The target is the DNA sulfur modification protein DndE, from Pseudomonadota.

Target sequence: MLPNRLHISKHATDTLKQIKGRTGVTPNILCRMALTLSLEEGHEPNPDTVDLTGQEFNLATLLGDAALVYESLLKQAHGDLTPKQAQQMLAGHIDNGVGKIKHAKNVGDLI

Starting antibody Fv, with heavy (HC) and light (LC) chains each numbered sequentially: VH: QVQLQHSGGGLEQPGGSLRISCAASGFTFKNHAMSWVRQAPGKGLQWVSTIRGYGGKTHYADSVRGRFTVSRDTSKNMVYLQMNSLRVEDTALYYCVKFGLRDAFWGQGTLVTVSS VL: DIQMTQSPATLSVSPGETVTLSCRASQSIDSGLAWYRHKAGQAPMILVSGASRRASGAPARFSGSGYGTEFTLTITSLQSEDFAVYYCLQKHNDLYTFGQGTKVEVK

The predicted pose of the binder on its target:
């Protein structure tokens, strides 16, 4: 489902840098938190408006050894997706989710 | 807080039409699917229709396809169910529902009665 | 399309008992199943999602299990509010199907 190379938005990239600077948590871990929060609320990104010009990740770096779980959640939420659509939905969820954690000042705020 | 407020409902005759509405608040409406679920007297829950947040794609149970139309107005945070060619078996309490992966939020329902 | 069959139709039990409700899908739905409790005069309440994930706000006495086509909901130490109708729900490609319900009533 997901391609091996994944992009997030420029906005998400910049926000994650700021959160990393304050909390010490790396962007890939922050993306997983953002993705989980967005999926749990039932958010539906608009794939046609998602910005993919920000940071690139390898799939394994971004989602770690739980990648199949995140792919399953995307399929459950959105149905069968092409690799392009899955990329768009993932980035859109990260966009939504970074807004939920953007004010964290330390790692305790992320728990 | 997610809140779903029903309006509309009432009595119609078979073959008639009725529109019911649900006002949503407490979440970013445009990015969430909204569903209708009904329960006829003495019966179980039955899913009726869903409208997606993005793109407005709609889905219907076979029993209502072609007769009911779900729609949304993003500027007013409203979801609607237009019910045409009503039948006695459409008599039910109709719920507006926001389904998520870990939770679901239900309105209190509105009664639609179809009888001669 | 996917059919959901619940058993038993009715269960007569006493408070404090442990019960197990069953739900069967006509084809595999992996873990895409939710359980609801519906008390008369109230909106339905989600108890379990993803077959086994307890919903936010659901009491700890509720637990779900299953994968594929066979699913169960277990209620330990039944409370007075648990005498209600229980539904399983699946979602597949934006189509939803409820089971017909299991009524849990006082013996």
């Amino acid at each position: 489902m997901l391609p091996n190379r994944l992009h997030i938005s420029k906005h998400a990239t910049d926000t994650l840098k700021q959160i990393k600077g304050r909390t010490g948590v790396t962007p890939n871990i922050l993306c997983r938190m953002a993705l989980t929060l967005s999926l749990e609320e039932g958010h539906e990104p608009n794939p046609d408006t998602v910005d993919l010009t920000g940071q690139e990740f390898n799939l394994a770096t971004l989602l770690g050894d739980a990648a199949l779980v995140y792919e399953s959640l995307l399929k459950q939420a959105h149905g069968d997706l092409t690799p392009k659509q899955a990329q768009q939905m993932l980035a859109g969820h990260i966009d939504n989710g970074v807004g939920k954690i953007k004010h964290a000042k330390n790692v305790g705020d992320l728990i | 807080q997610v809140q779903l407020q029903h309006s509309g409902g009432g009595l119609e005759q078979p073959g008639g039409s009725l529109r019911i509405s649900c006002a949503a608040s407490g979440f970013t409406f445009k990015n969430h699917a909204m569903s209708w679920v009904r329960q006829a007297p003495g019966k179980g829950l039955q899913w009726v229709s869903t409208i997606r947040g993005y793109g407005g794609k709609t889905h219907y149970a076979d029993s209502v396809r072609g007769r009911f139309t779900v729609s949304r107005d993003t500027s007013k945070n409203m979801v609607y169910l237009q019910m045409n060619s009503l039948r006695v078996e459409d008599t039910a309490l109709y719920y507006c529902v926001k389904f998520g992966l870990r939770d679901a939020f239900w309105g209190q329902g509105t009664l639609v009665t179809v009888s001669s | 399309d996917i059919q959901m069959t619940q058993s038993p139709a009715t269960l007569s039990v006493s408070p404090g008992e442990t019960v197990t409700l069953s739900c069967r899908a006509s084809q595999s739905i992996d873990s895409g199943l939710a359980w609801y409790r519906h008390k008369a005069g109230q909106a339905p309440m989600i108890l379990v999602s993803g077959a086994s994930r307890r919903a936010s706000g659901a009491p700890a006495r509720f637990s779900g299990s299953g994968y594929g086509t066979e699913f169960t909901l277990t209620i330990t130490s039944l409370q007075s509010e648990d005498f209600a109708v229980y539904y399983c729900l699946q979602k597949h490609n934006d189509l939803y199907t409820f089971g017909q319900g299991t009524k849990v009533e006082v013996k």

Nothing here was measured: every structure and every effect on binding is a computed prediction.

Q: The first candidate changes N to L at position 93 of the LC, where the CDR-L3 asparagine grazes target G79 and D80. Which direction does predicted binding move?

A: Downward. The model finds no reliable pose, so there are no new contacts to read. A greasy leucine may be a poor neighbor for this polar target loop. The starting antibody remains the working design.

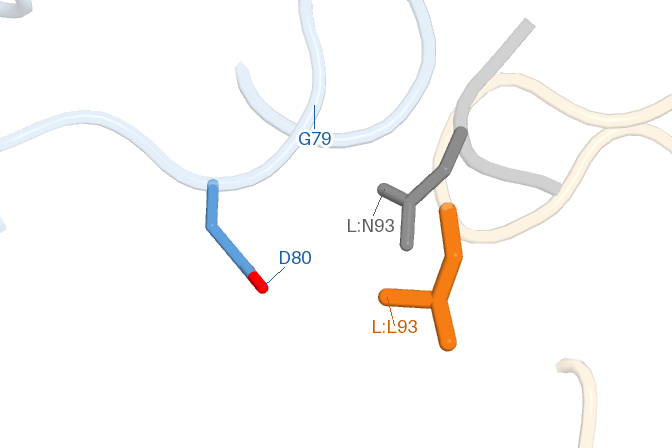
N to L at LC position 93 beside target G79 and D80, with the old side chain gray, the new one orange and target residues blue. These views use one predicted model apiece and draw its polar contacts as dashes; some don't hold up in repeat predictions, and the text doesn't count them.

Q: Is N to D at LC position 93, the same spot beside target G79 and D80, predicted to be harmful or helpful?

A: Neither, apparently. The aspartate makes no lasting contact, though HC R52 and L101 gain hydrogen bonds to the backbone of target A77 and E40, respectively. Together with the leucine result, this suggests an exposed position more comfortable with a polar side chain. N93 stays.

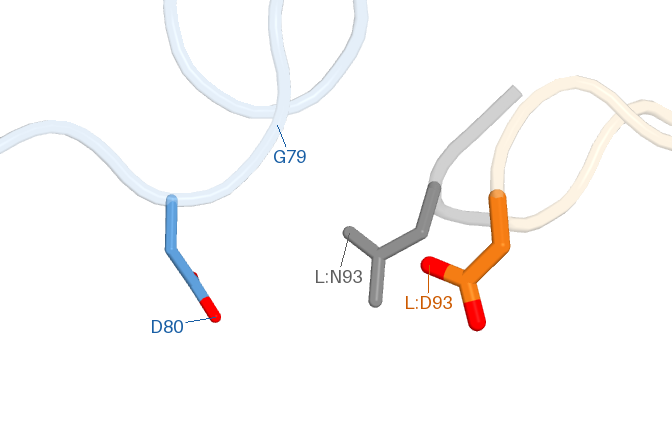
N to D at LC position 93, with target G79 and D80.

Q: HC A33, in CDR-H1, only brushes target E44. After A to I at position 33, is the antibody expected to attach better?

A: No, it is expected to attach less well, and no convincing pose emerges. A branched isoleucine may be too bulky so close to E44, which the neighboring CDR-H2 loop also grips. The alanine is kept.

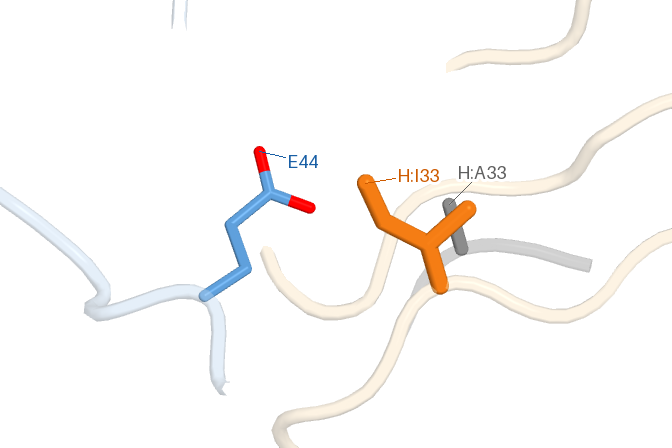
A to I at HC position 33, with target E44.

Q: HC G100, in CDR-H3, makes faint contact with target G42. Is the candidate with G to N at position 100 a worse predicted binder than the working design?

A: No, it's better. The asparagine lies against target E41 and hydrogen bonds to its backbone. HC H32 loses a hydrogen bond to E41 and HC R102 loses its packing against target E40, but a polar side chain where glycine had none seems to be worth the trade. N100 joins the working design.

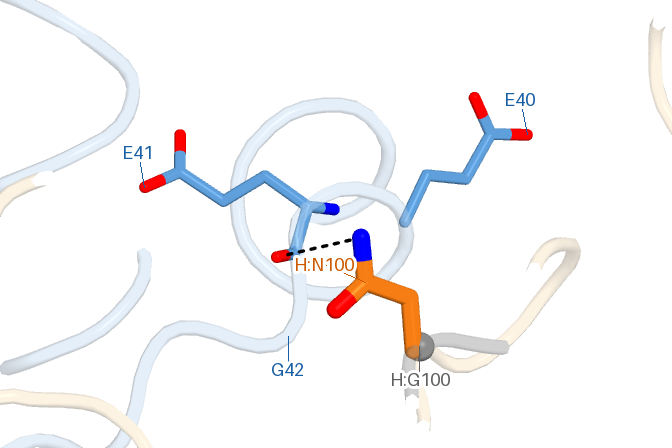
G to N at HC position 100, with target E40, E41 and G42.

Q: Next door, HC L101 rests against target L39, E40 and Q76. Which way does modelled binding go with L to V at position 101?

A: Downward, with no dependable pose. Valine is also hydrophobic, but it is one carbon shorter and probably cannot reach across this patch between two target helices. The leucine stays.

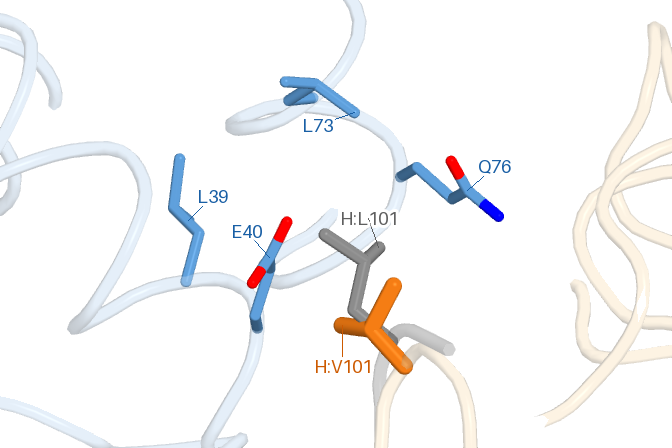
L to V at HC position 101, with target L39, E40, L73 and Q76.

Q: HC G53, in CDR-H2, hydrogen bonds to target E44 through its backbone. Does G to A at position 53 harm or help predicted binding?

A: It helps, apparently. The backbone bond survives, and the alanine now packs against E44 too. Elsewhere, LC K91 gains a hydrogen bond to the backbone of target Q76, while HC Y54 lets go of target P47. The added methyl group likely fills a small gap and may steady the loop. A53 is carried forward.

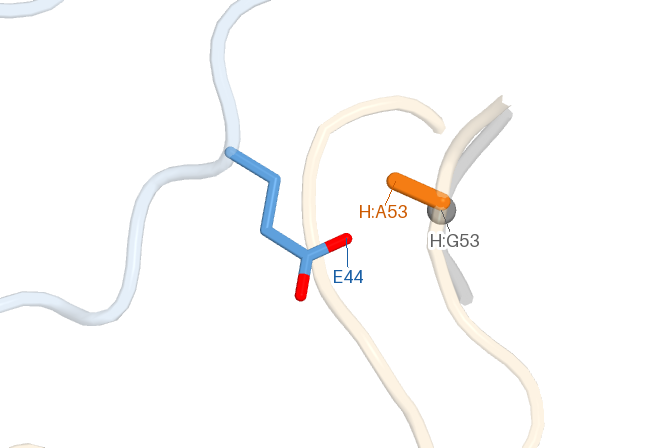
G to A at HC position 53, with target E44.

Q: LC R53, in CDR-L2, skims target L73 and Q76. With R to D at position 53, does the model have the antibody attaching better?

A: No, about as before. The aspartate has no persistent contact with the target. Since even reversing the charge makes little difference, the arginine was probably contributing little. The working design is unchanged.

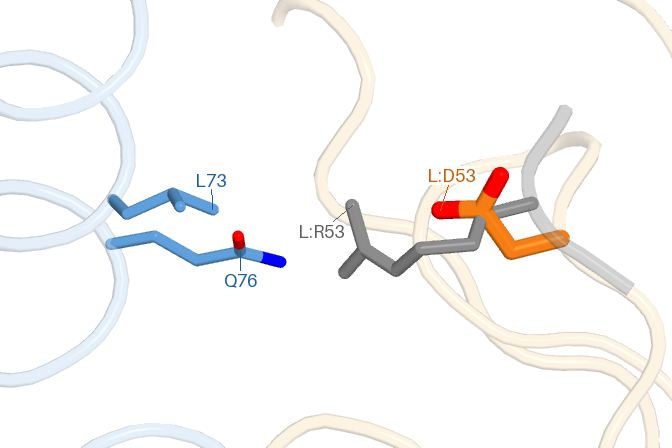
R to D at LC position 53, with target L73 and Q76.

Q: L to V at HC position 101 returns, now with A53 in place and the leucine touching target L39, E40 and L73. Is this candidate predicted to bind worse than the working design?

A: Yes, worse. This time there is a pose to inspect: valine keeps E40 but loses both target leucines, and LC K91 loses its bond to target Q76. That supports the idea that the side chain needs enough length to reach the hydrophobic patch. L101 stays.

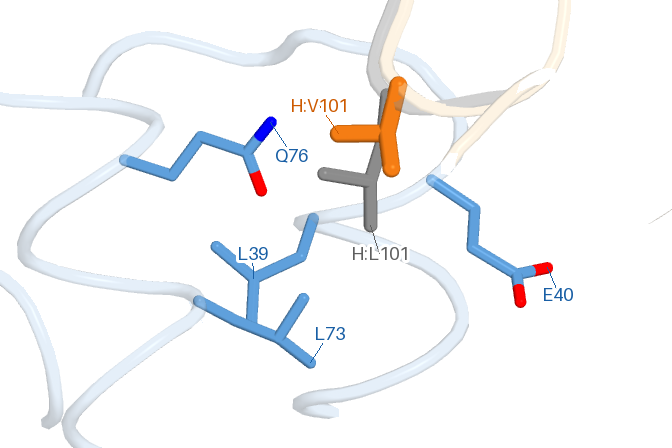
L to V at HC position 101 in the design carrying A53, with target L39, E40, L73 and Q76.

Q: HC Y54, in CDR-H2, lies against target P45 and N46. Where does Y to N at position 54 take computed binding?

A: Downward. The asparagine still touches N46 and forms a hydrogen bond to the backbone of P45, but no longer packs on that proline. Aromatic rings sit well against prolines, and one polar bond seems a poor replacement for that broad surface. The tyrosine is retained.

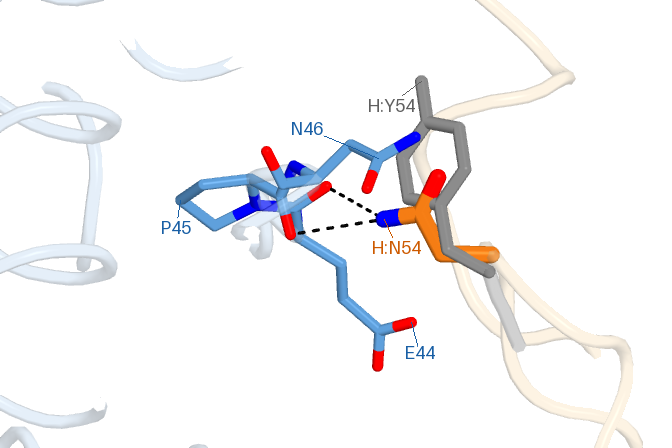
Y to N at HC position 54, with target E44, P45 and N46.

Q: HC N31, in CDR-H1, packs against target H43 and shares a backbone-to-backbone hydrogen bond with target E44. Is N to D at position 31 harmful or helpful in the model?

A: Helpful, apparently. Aspartate makes the same contacts, and HC H32 actually loses a hydrogen bond to the backbone of target E41, so the contacts do not explain the gain. D31 enters the working design.

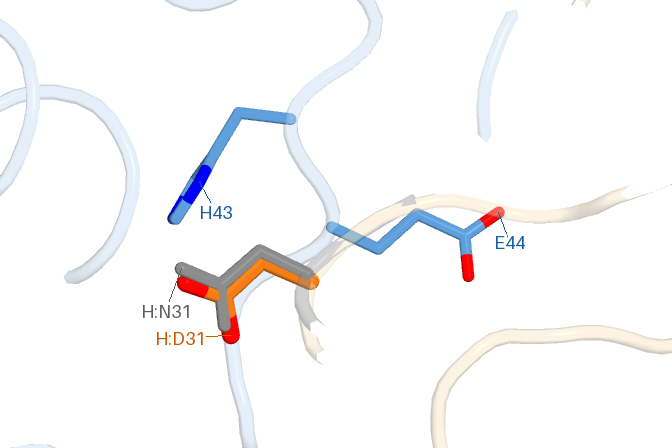
N to D at HC position 31, with target H43 and E44.

Q: This candidate makes two LC substitutions, S to D at position 31 in CDR-L1 and D to L at position 94 in CDR-L3. Neither old residue has a stable target contact. Is it predicted to attach better?

A: Yes, it attaches better in the model. LC D31 hydrogen bonds to target Q76, and LC L94 packs against target H78. A carboxylate suits a glutamine's amide, and leucine can cover a histidine ring, so either or both could be responsible. Neither is tested alone, and both are carried forward.

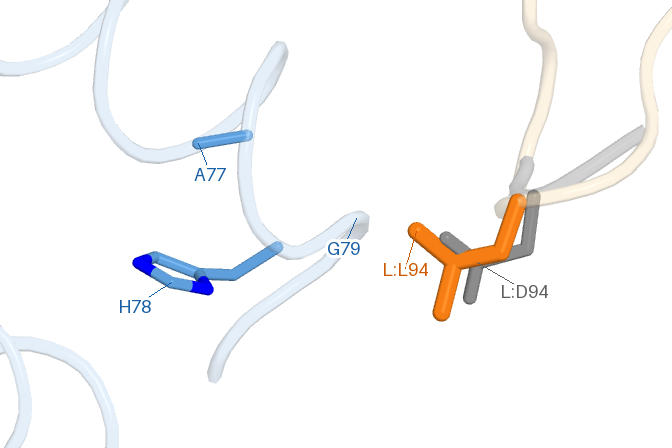
D to L at LC position 94, with target A77, H78 and G79.

Q: LC R53 now has no regular contact with the target. Does R to F at position 53 give a worse predicted binder than the working design?

A: No, they're comparable. The phenylalanine finds no partner either, probably because this position lies too far out for the ring to be buried. The arginine remains.

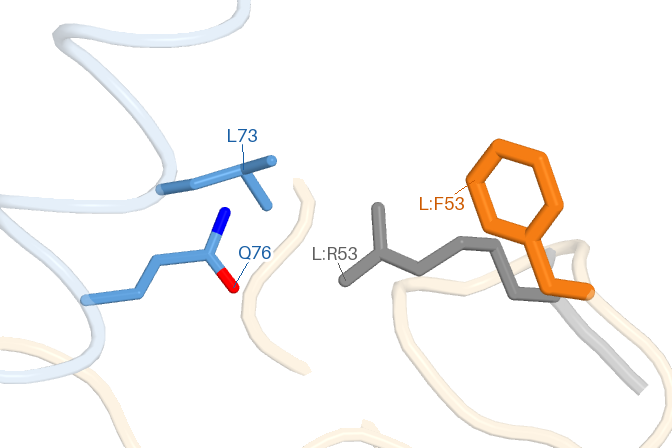
R to F at LC position 53, with target L73 and Q76.

Q: Two HC substitutions come together: Y to I at position 54, where tyrosine covers target E44, P45 and N46, and L to V at position 101, where leucine meets target L39, E40 and L73. Which direction does predicted binding move?

A: Steeply downward, and the model cannot place the antibody with confidence. Valine has already fared poorly alone, while isoleucine has no separate test, so its share is unknown. Shrinking two packing side chains at once plausibly weakens two separate footholds. Neither substitution is kept.

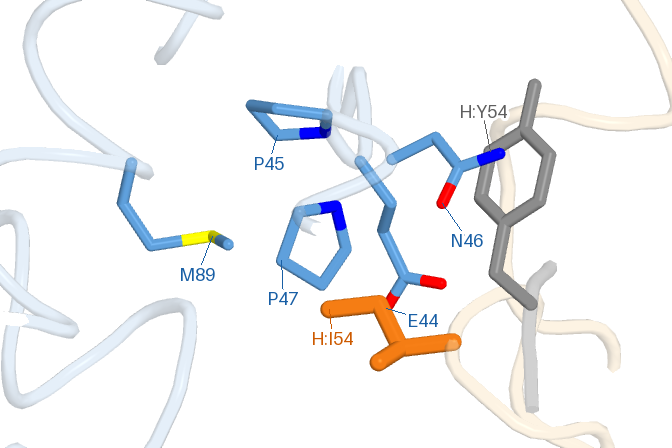
Y to I at HC position 54, with the candidate laid onto the earlier design's pose beside target E44, P45, N46, P47 and M89.

Q: HC G55, in CDR-H2, has no consistent target contact. Is G to R at position 55 expected to hurt or help?

A: Neither, apparently. The arginine forms a salt bridge with target D48, and HC Y54 shifts, gaining hydrogen bonds to target E44 and D48 and packing on P47 while leaving P45 and N46. The gains and losses may cancel, and an exposed salt bridge is often worth little. G55 stays.

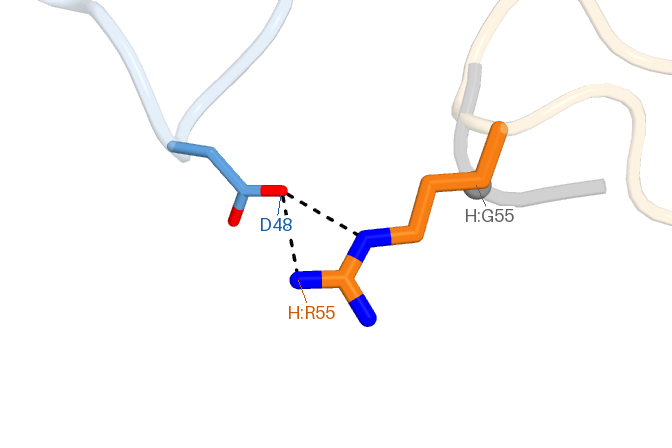
G to R at HC position 55, with target D48.

Q: LC R53 still makes no lasting target contact. After R to Y at position 53, is the antibody predicted to attach better?

A: No, about as before. The tyrosine just reaches target V69, and HC H32 regains a hydrogen bond to the backbone of target E41. As with aspartate and phenylalanine, the position seems too peripheral to matter. The substitution is not adopted.

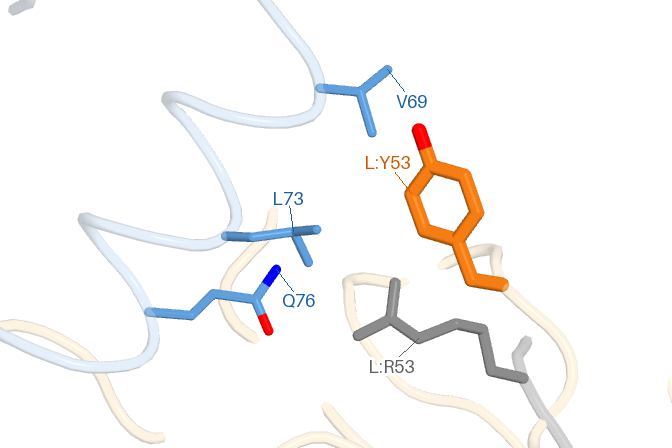
R to Y at LC position 53, with target V69, L73 and Q76.

The best design overall carries five substitutions. On the HC they are N to D at position 31, G to A at position 53 and G to N at position 100. On the LC they are S to D at position 31 and D to L at position 94. It is predicted to bind far better than the starting antibody, with a confidently modelled interface.

Final sequence: VH: QVQLQHSGGGLEQPGGSLRISCAASGFTFKDHAMSWVRQAPGKGLQWVSTIRAYGGKTHYADSVRGRFTVSRDTSKNMVYLQMNSLRVEDTALYYCVKFNLRDAFWGQGTLVTVSS VL: DIQMTQSPATLSVSPGETVTLSCRASQSIDDGLAWYRHKAGQAPMILVSGASRRASGAPARFSGSGYGTEFTLTITSLQSEDFAVYYCLQKHNLLYTFGQGTKVEVK

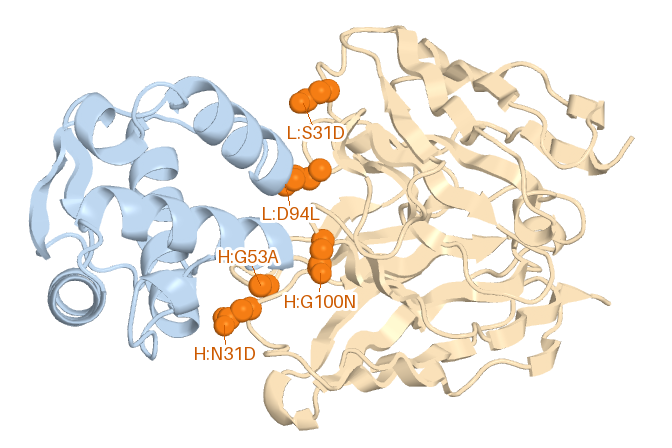
The whole final complex, with the target pale blue, the antibody pale orange and the side chains that differ from the start as orange spheres.

So what does DndE want from a binder? The predictions favor an HC that follows the target from L39 to N46, with two packing side chains as footholds: a leucine at position 101, long enough to reach target L39 and L73, and a tyrosine at position 54 across target E44, P45 and N46. Between them, they favor a small alanine at HC 53 against target E44, an asparagine at HC 100 bonding to the backbone of target E41, and an aspartate at HC 31 beside target H43.

HC R52 and R102 form salt bridges with target E44 and E40, respectively, while HC H32 and K98 hydrogen bond to the target backbone. These look important, though none was varied. On the LC, the predictions favor the pairing of an aspartate at position 31 for target Q76 with a leucine at position 94 for target H78.

They disfavor shortening HC L101, trading the ring of HC Y54 for a smaller side chain, adding branched bulk at HC 33 and putting a hydrophobic leucine at LC 93. At the rim, changing LC 53 or adding a salt bridge from HC 55 brings no clear predicted benefit.